# A minibinder against a YlmC/YmxH family sporulation protein

The target is a sporulation protein of the YlmC/YmxH family from Eubacteriales, and the sequence shown may be a single domain of it.

Target sequence: MPKRSTTCELREKDVINLCDGARLGHACDFEFDTCDGRICALIVCRETGFMGFGGEECFIIPWERIECIGEDAVLVKMQPDELCACEKERKKDKRRR

The starting binder is a helical miniprotein of 63 residues: SPERAARRAELIAARQALFPRYVEQAREQGGGEADPDLVDRLMEQDPRYPEVRRRLVELNRSQ

Co-folded model of the target and the binder:
Amino acid sequence: MPKRSTTCELREKDVINLCDGARLGHACDFEFDTCDGRICALIVCRETGFMGFGGEECFIIPWERIECIGEDAVLVKMQPDELCACEKERKKDKRRR
Amino acid sequence: SPERAARRAELIAARQALFPRYVEQAREQGGGEADPDLVDRLMEQDPRYPEVRRRLVELNRSQ
Repeated sequence: MPKRSTTCELREKDVINLCDGARLGHACDFEFDTCDGRICALIVCRETGFMGFGGEECFIIPWERIECIGEDAVLVKMQPDELCACEKERKKDKRRR
Repeated sequence: SPERAARRAELIAARQALFPRYVEQAREQGGGEADPDLVDRLMEQDPRYPEVRRRLVELNRSQ
């Protein structure tokens, strides 16, 4: 049965990697296809430091890697080496594309 | 406040310690692989997890 949700609700959930049980963070942004509005990926961020240097670690999670969207958590299956890729700093503001 | 920050850190650590346990339990019951539906059910049924989340929300809202 298809279930609808909102980005506000998704942002409140913990994103958990089923491969090792690690918390990846929470959804801070979404990538979507501008032609049909389909969400293609979650941008998941977690705080990494207090040094005042804007430390957030961000991961791009393809939508097809989501195994379950539960009440409290989004469960994904990501290989560990796929997770060390992205340092999408929020200070860089968005894109103007 | 330092006391509030310490309480917050304890709750965050407690929450993070729960996630590997749910995955481990699902792997044991499923014979090697963690069934996502089982992990979700284990999390929803554990009263500790929603309680820790609730307390974190309340702590973040208070001054």

The site combines strands and loops. Target residues Ile16, Leu18, Cys68, Ala73 and Leu75 offer nonpolar surface, while Asp14, Arg23, Glu67 and Asp72 supply charge. All structures and binding outcomes here are computed predictions, not laboratory measurements. Each variant is built on and compared with the baseline, the best design up to that point.

## F19L and Y49S

The binder's Phe19, on helix 1, lies against target Asp14, Ile16 and Arg23. Its Tyr49, on helix 3, hydrogen-bonds to target Asp14 and rests on Asp72. With F19L and Y49S, the binder is predicted to rank far below the baseline, and the pair is discarded.

The model finds no reliable binding pose. Both substitutions replace a ring with something smaller, probably leaving surface uncovered, but their effects cannot be separated.

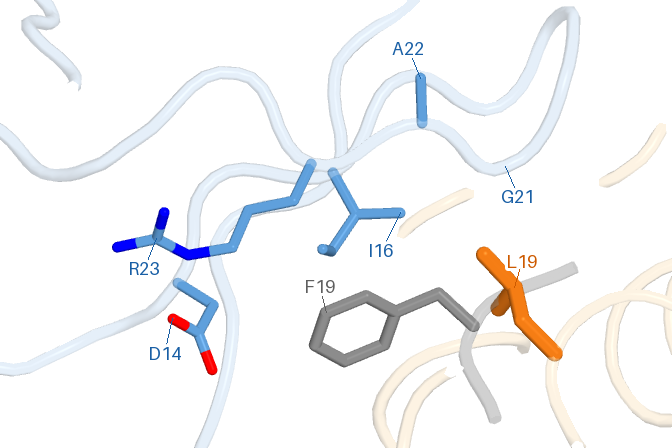
F19L laid onto the baseline pose near target Asp14, Ile16 and Arg23, with the old side chain gray, the new one orange and target residues blue. Here and below, any dashes link polar atoms that lie close in one sampled model; the text counts only contacts that most of the models share.

## V23S

Val23, on the binder's helix 1, sits against target Leu18 and Gly21. The V23S variant is dropped, as it is expected to bind far worse.

Its placement on the target becomes uncertain. Serine is smaller and polar, so the loss suggests that this spot needs a nonpolar side chain to cover Leu18.

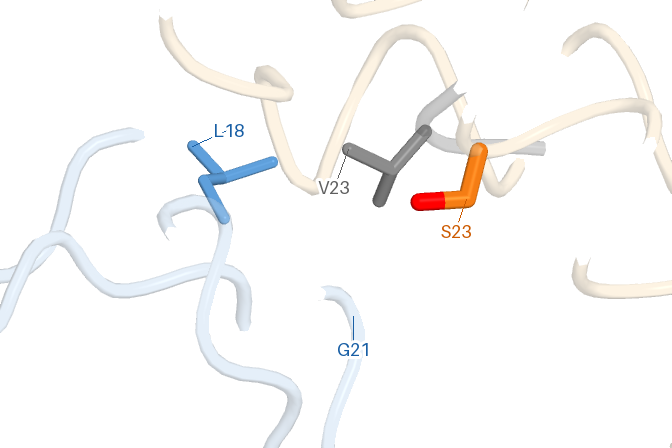
V23S superimposed on the baseline pose, beside target Leu18 and Gly21.

## R15H and V39Y

The binder's Arg15, on helix 1, forms a salt bridge with target Asp14 and lies along Arg23 despite their like charges. Its Val39, on helix 2, touches target Leu18 and Leu75. Together, R15H and V39Y make predicted binding much weaker, and neither is kept.

No dependable pose emerges. Histidine is short and mostly neutral, a poor substitute in a salt bridge, while tyrosine may crowd the leucines. Either could be responsible.

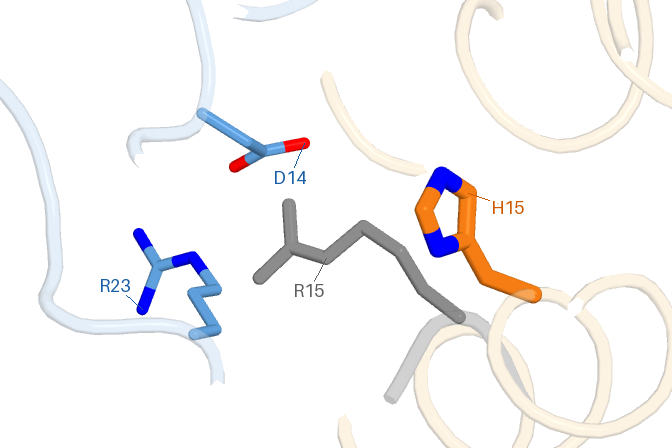
R15H overlaid on the baseline pose, with target Asp14 and Arg23.

## F19V and M43V

This variant changes the binder's Phe19, over target Asp14, Ile16 and Arg23, and its Met43, which reaches from helix 2 to target Ala73. With F19V and M43V, the binder likely ranks below the baseline, which stays in place.

The model cannot settle on a pose. Valine may be too short at either position, and its branching near the backbone is also less favorable in a helix.

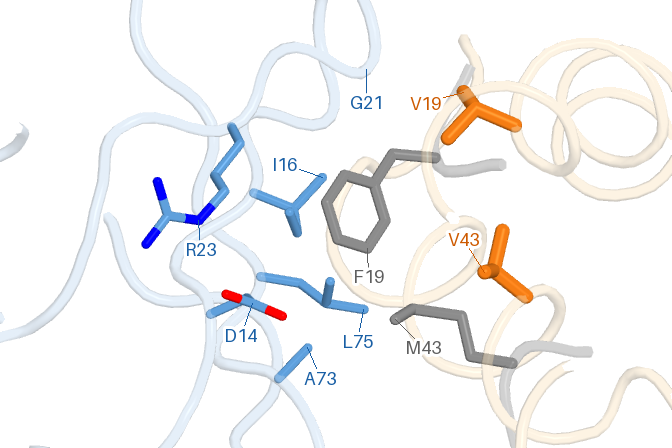
F19V and M43V laid onto the baseline pose, near target Asp14, Ile16, Arg23 and Ala73.

## Q16D and R27M

Both positions lie on the binder's helix 1, where Gln16 only grazes target Arg23 and Arg27 makes no consistent contact. The Q16D and R27M variant is kept as the new baseline, since it is predicted to bind far better.

Asp16 now rests against target Arg23, and Met27 brushes Leu18 and Cys19. An acid beside Arg23 may offset the repulsion from the binder's Arg15, and methionine suits a nonpolar edge. These modest contacts do not fully explain so large a gain, and neither substitution can be credited alone.

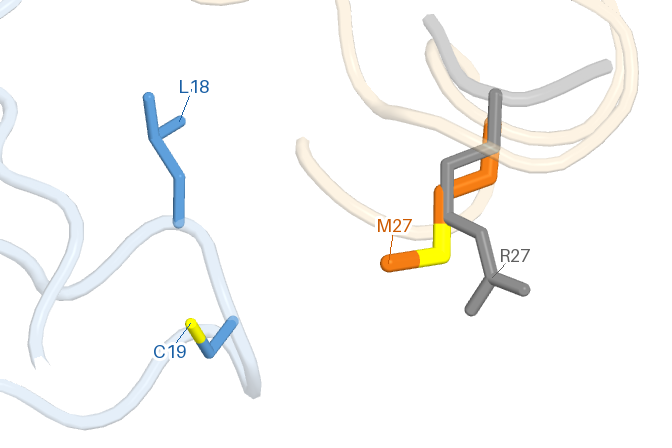
R27M beside target Leu18 and Cys19.

## F19Y

F19Y adds a hydroxyl to the binder ring that covers target Asp14, Ile16 and Arg23. The substitution makes computed binding much weaker, and Phe19 is retained.

No trustworthy pose is found, so contacts offer no explanation. A hydroxyl at an interface needs both room and a hydrogen-bond partner, which this baseline may not provide.

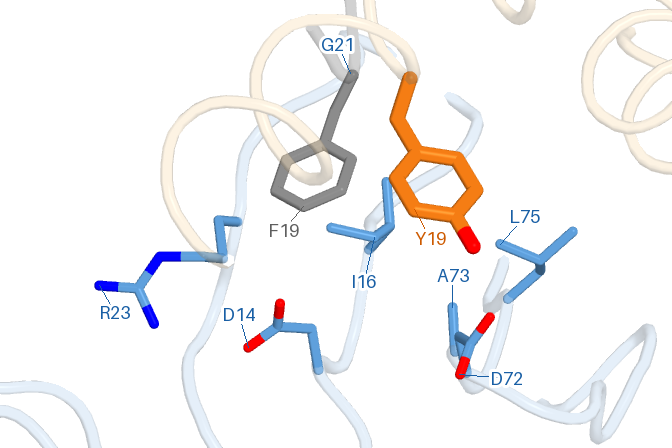
F19Y among target residues including Asp14, Ile16, Arg23 and Asp72.

## Y49D and R53F

On the binder's helix 3, Tyr49 rests on target Asp72 and hydrogen-bonds to its backbone and to Asp14. Binder Arg53 forms a salt bridge with Asp72 and a hydrogen bond to the target backbone at Glu12. With Y49D and R53F, the binder is expected to rank far below the baseline, and both are set aside.

The binding mode is unresolved. The pair adds a negative charge and removes a positive one opposite an acidic patch, which plausibly turns attraction into repulsion.

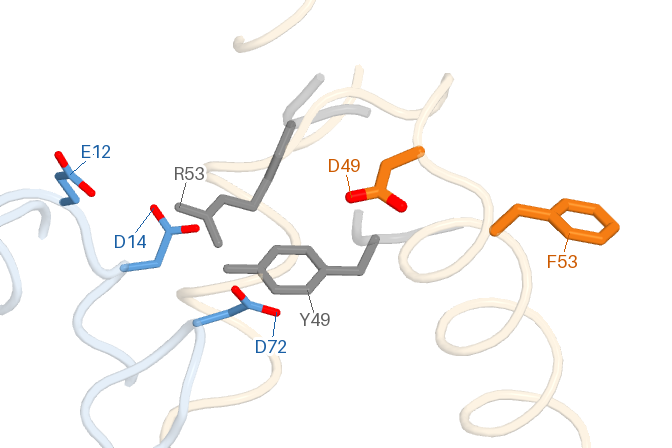
R53F and Y49D overlaid on the baseline pose, facing target Glu12, Asp14 and Asp72.

## P20R and D40L

The binder's Pro20, in helix 1, touches target Gly21, and its Asp40, in helix 2, touches target Cys68. The P20R and D40L variant is carried forward with the earlier pair, as it is predicted to bind better.

Arg20 keeps the Gly21 contact, and Leu40 spreads across Cys68, Gly70 and Leu75, although binder Tyr49 loses its hydrogen bond to the Asp72 backbone. Leucine probably suits this nonpolar patch better than a carboxylate, and removing proline may steady helix 1. The gain belongs to the pair.

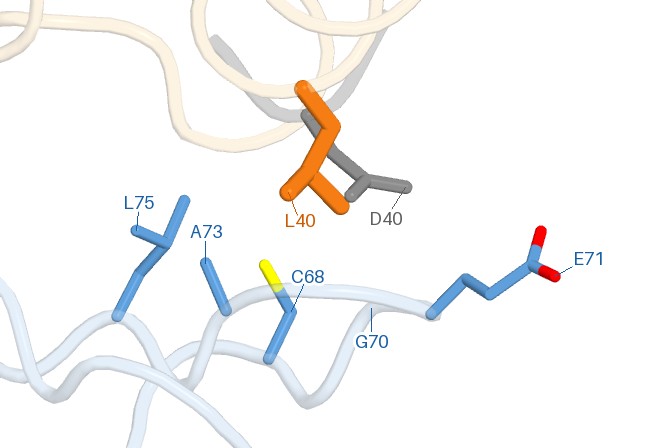
D40L with target Cys68, Gly70, Ala73 and Leu75.

## E33A and P36V

Glu33, in a binder loop, makes glancing contact with target Lys77. Pro36, early in the binder's helix 2, sits against target Leu18 and Glu67. E33A and P36V together sharply weaken predicted binding and are not adopted.

The model cannot place this variant with confidence. Proline may both start the helix and fit Leu18, though the lost negative charge near Lys77 could also matter.

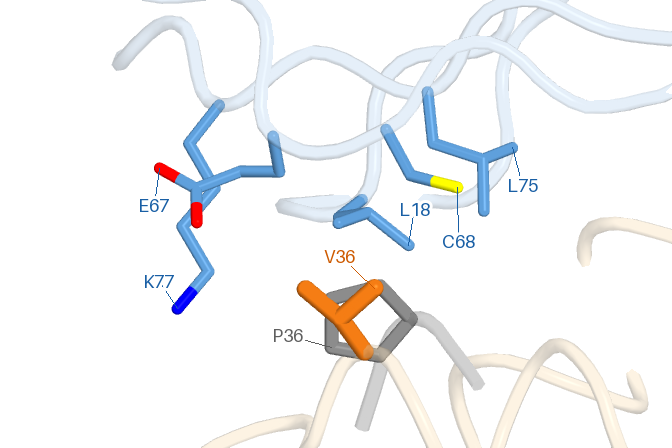
P36V near target Leu18, Glu67 and Lys77.

## A5K

Ala5, near the start of the binder's helix 1, has no lasting contact with the target. With A5K, the binder likely ranks alongside the baseline, so alanine stays.

Lys5 also finds no regular partner. Binder Met43 picks up a contact with target Ile16, without evident benefit. Position 5 appears to lie outside the working interface.

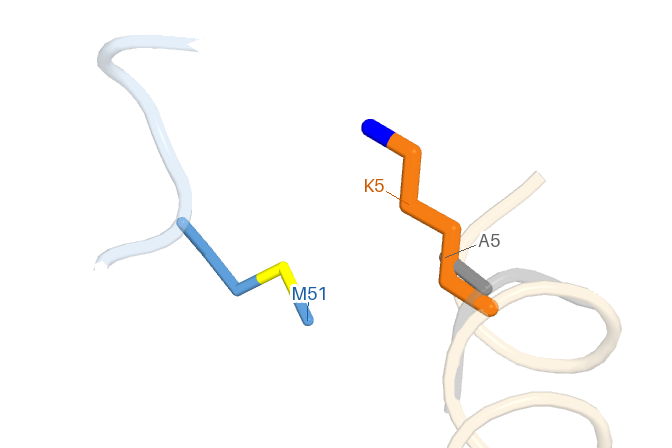
A5K shown with target Met51.

## R20K and V39N

The binder's Arg20 lies on target Gly21, and its Val39 against target Leu18 and Leu75. The R20K and V39N variant is rejected, with binding predicted to be far worse.

No convincing pose remains. Lysine preserves the charge, whereas asparagine sets a polar amide against leucines. V39N is therefore the likelier cause on chemical grounds, although it is not tested alone.

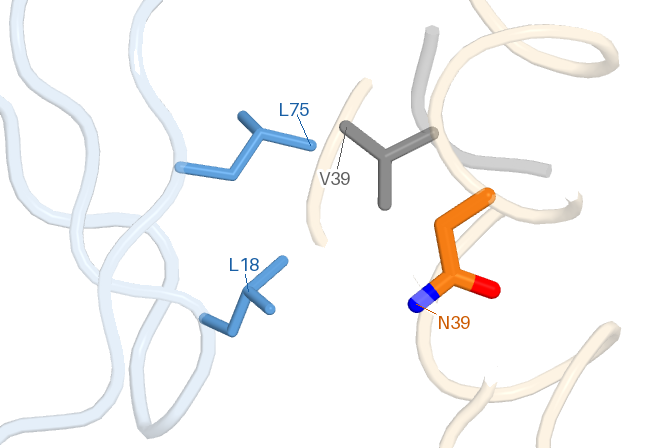
V39N beside target Leu18 and Leu75.

## V23P and L40V

Binder Val23 covers target Leu18 and Gly21, while binder Leu40 spans target Cys68, Gly70 and Leu75. V23P and L40V make modelled binding much poorer, and the baseline stands.

The pose is again uncertain. Proline lacks the backbone hydrogen-bond donor that a helix needs and may distort helix 1. Valine, though nonpolar, may fall short of the surface that leucine reaches.

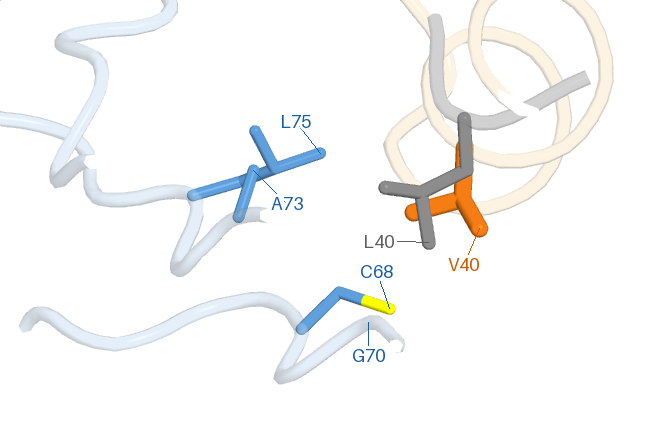
L40V with target Cys68, Gly70, Ala73 and Leu75.

## F19W

F19W enlarges the binder ring that lies over target Asp14, Ile16 and Arg23. With this substitution, the binder is expected to rank below the baseline, and it is not kept.

Trp19 holds on to Ile16 and reaches Ala73, but leaves Asp14 and Arg23. Binder Met43 loses its own contact with Ala73. The larger ring seems to sit differently, taking over a neighbor's surface while giving up part of its own.

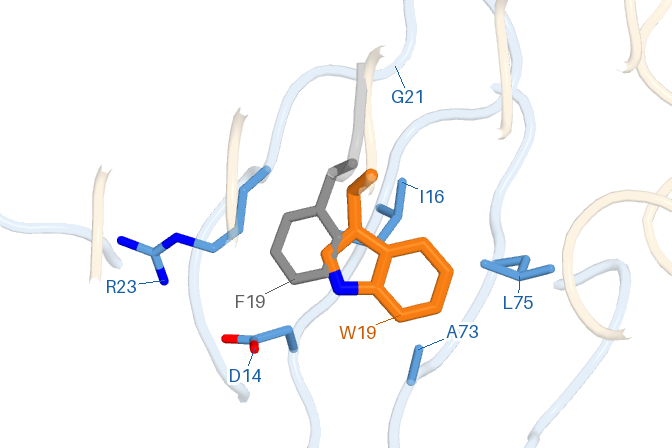
F19W among target Asp14, Ile16, Arg23 and Ala73.

## R15Y

Binder Arg15 pairs with target Asp14 and runs alongside Arg23. The R15Y variant is dropped, since its predicted binding is far worse.

The binder shifts on the target. Tyr15 touches target Phe32 and Ile39 and hydrogen-bonds to the backbone at Gly37 and Ile39. Binder Arg20 leaves Gly21, and binder Arg53 loses its salt bridge with Asp72. This suggests that Arg15 helps fix the whole pose, and that new contacts elsewhere do not compensate for it.

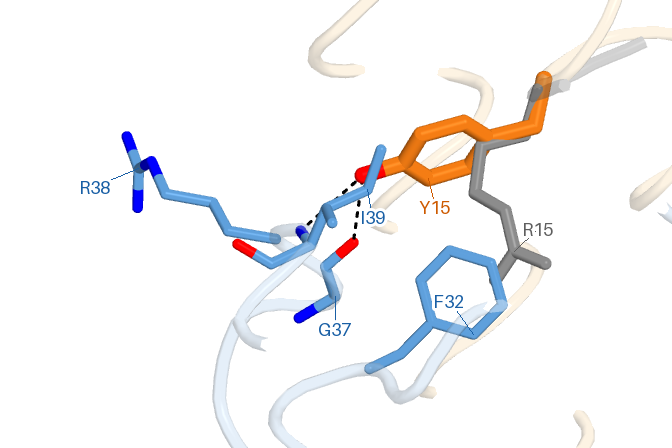
R15Y near target Phe32, Gly37 and Ile39, with the old binder laid onto the new pose.

## F19Y with Arg20 and Leu40 present

Binder Phe19 still lies against target Asp14, Ile16 and Arg23, in a baseline that now includes P20R and D40L. Here F19Y strengthens predicted binding, and the variant becomes the baseline.

Tyr19 preserves the ring's contacts and adds a hydrogen bond to Asp14, while binder Tyr49 gives up its own bond to that residue. The same substitution fared far worse before P20R and D40L, so that pair may adjust the fit enough to accommodate the hydroxyl. The contacts do not show how.

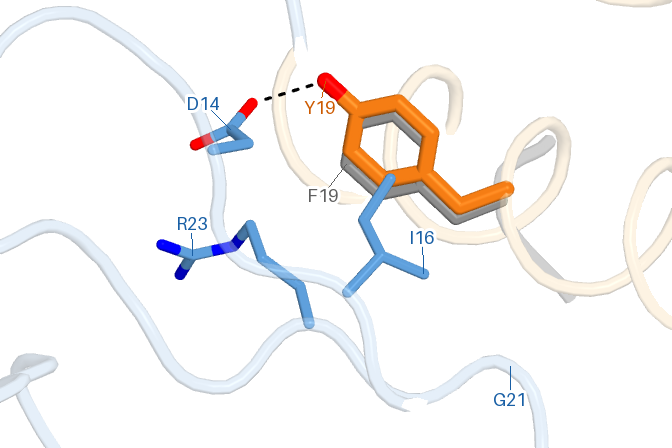
F19Y with target Asp14, Ile16, Gly21 and Arg23.

## R15H and V23D

Binder Arg15 forms its salt bridge with target Asp14, and binder Val23 meets target Leu18 and Gly21. With R15H and V23D, the binder likely ranks far below the baseline, and both are discarded.

The model gives no reliable pose. The pair probably forfeits the salt bridge while pressing a charge against leucine. This agrees with earlier single substitutions at both positions, though the share of each is unknown.

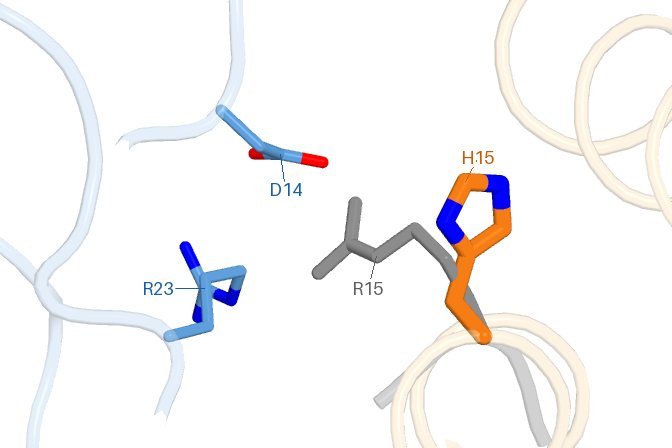
R15H superimposed on the baseline pose, near target Asp14 and Arg23.

## The resulting design

The best design carries Q16D, F19Y, P20R, R27M and D40L. It is predicted to bind far better than the starting binder, with a confidently modelled interface in which binder Asp16 forms a salt bridge with target Arg23.

Final sequence: SPERAARRAELIAARDALYRRYVEQAMEQGGGEADPDLVLRLMEQDPRYPEVRRRLVELNRSQ

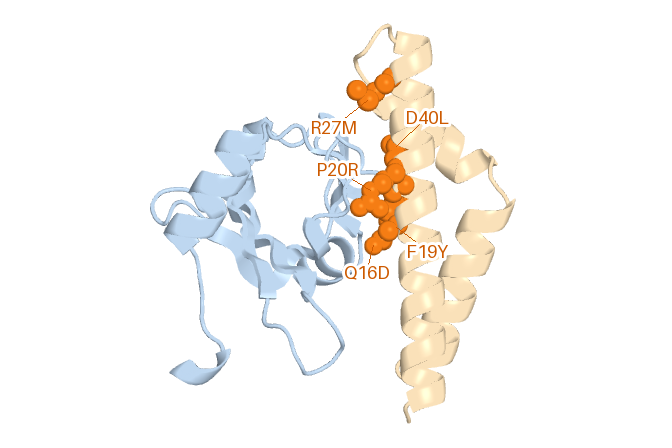
The final complex, with the target pale blue, the binder pale orange and side chains that differ from the start as orange spheres.

## What the target asks of a binder

The predictions favor nonpolar coverage of the target's Leu18, Cys68, Ala73 and Leu75, supplied by binder Val23, Pro36, Val39, Leu40 and Met43. The evidence is clearest for Val23, since the others change only in pairs. Binder position 19 favors a single aromatic ring over target Ile16: phenylalanine, or tyrosine bonded to Asp14 once Arg20 and Leu40 are present.

Around this core, the predictions favor complementary charge. Binder Arg15 meets target Asp14, binder Asp16 meets target Arg23, and binder Arg53, supported by Tyr49, meets target Asp72. Arg20 and Met27 belong to favorable pairs, but their individual value is unknown.

The predictions disfavor replacing Arg15 and putting polar side chains against the target's leucines. Tryptophan at position 19 also fares poorly, as do variants that include small aliphatic residues there, proline within helix 1 or an acid facing Asp72. A substitution that is disfavored in one baseline may still be favored after its neighbors change.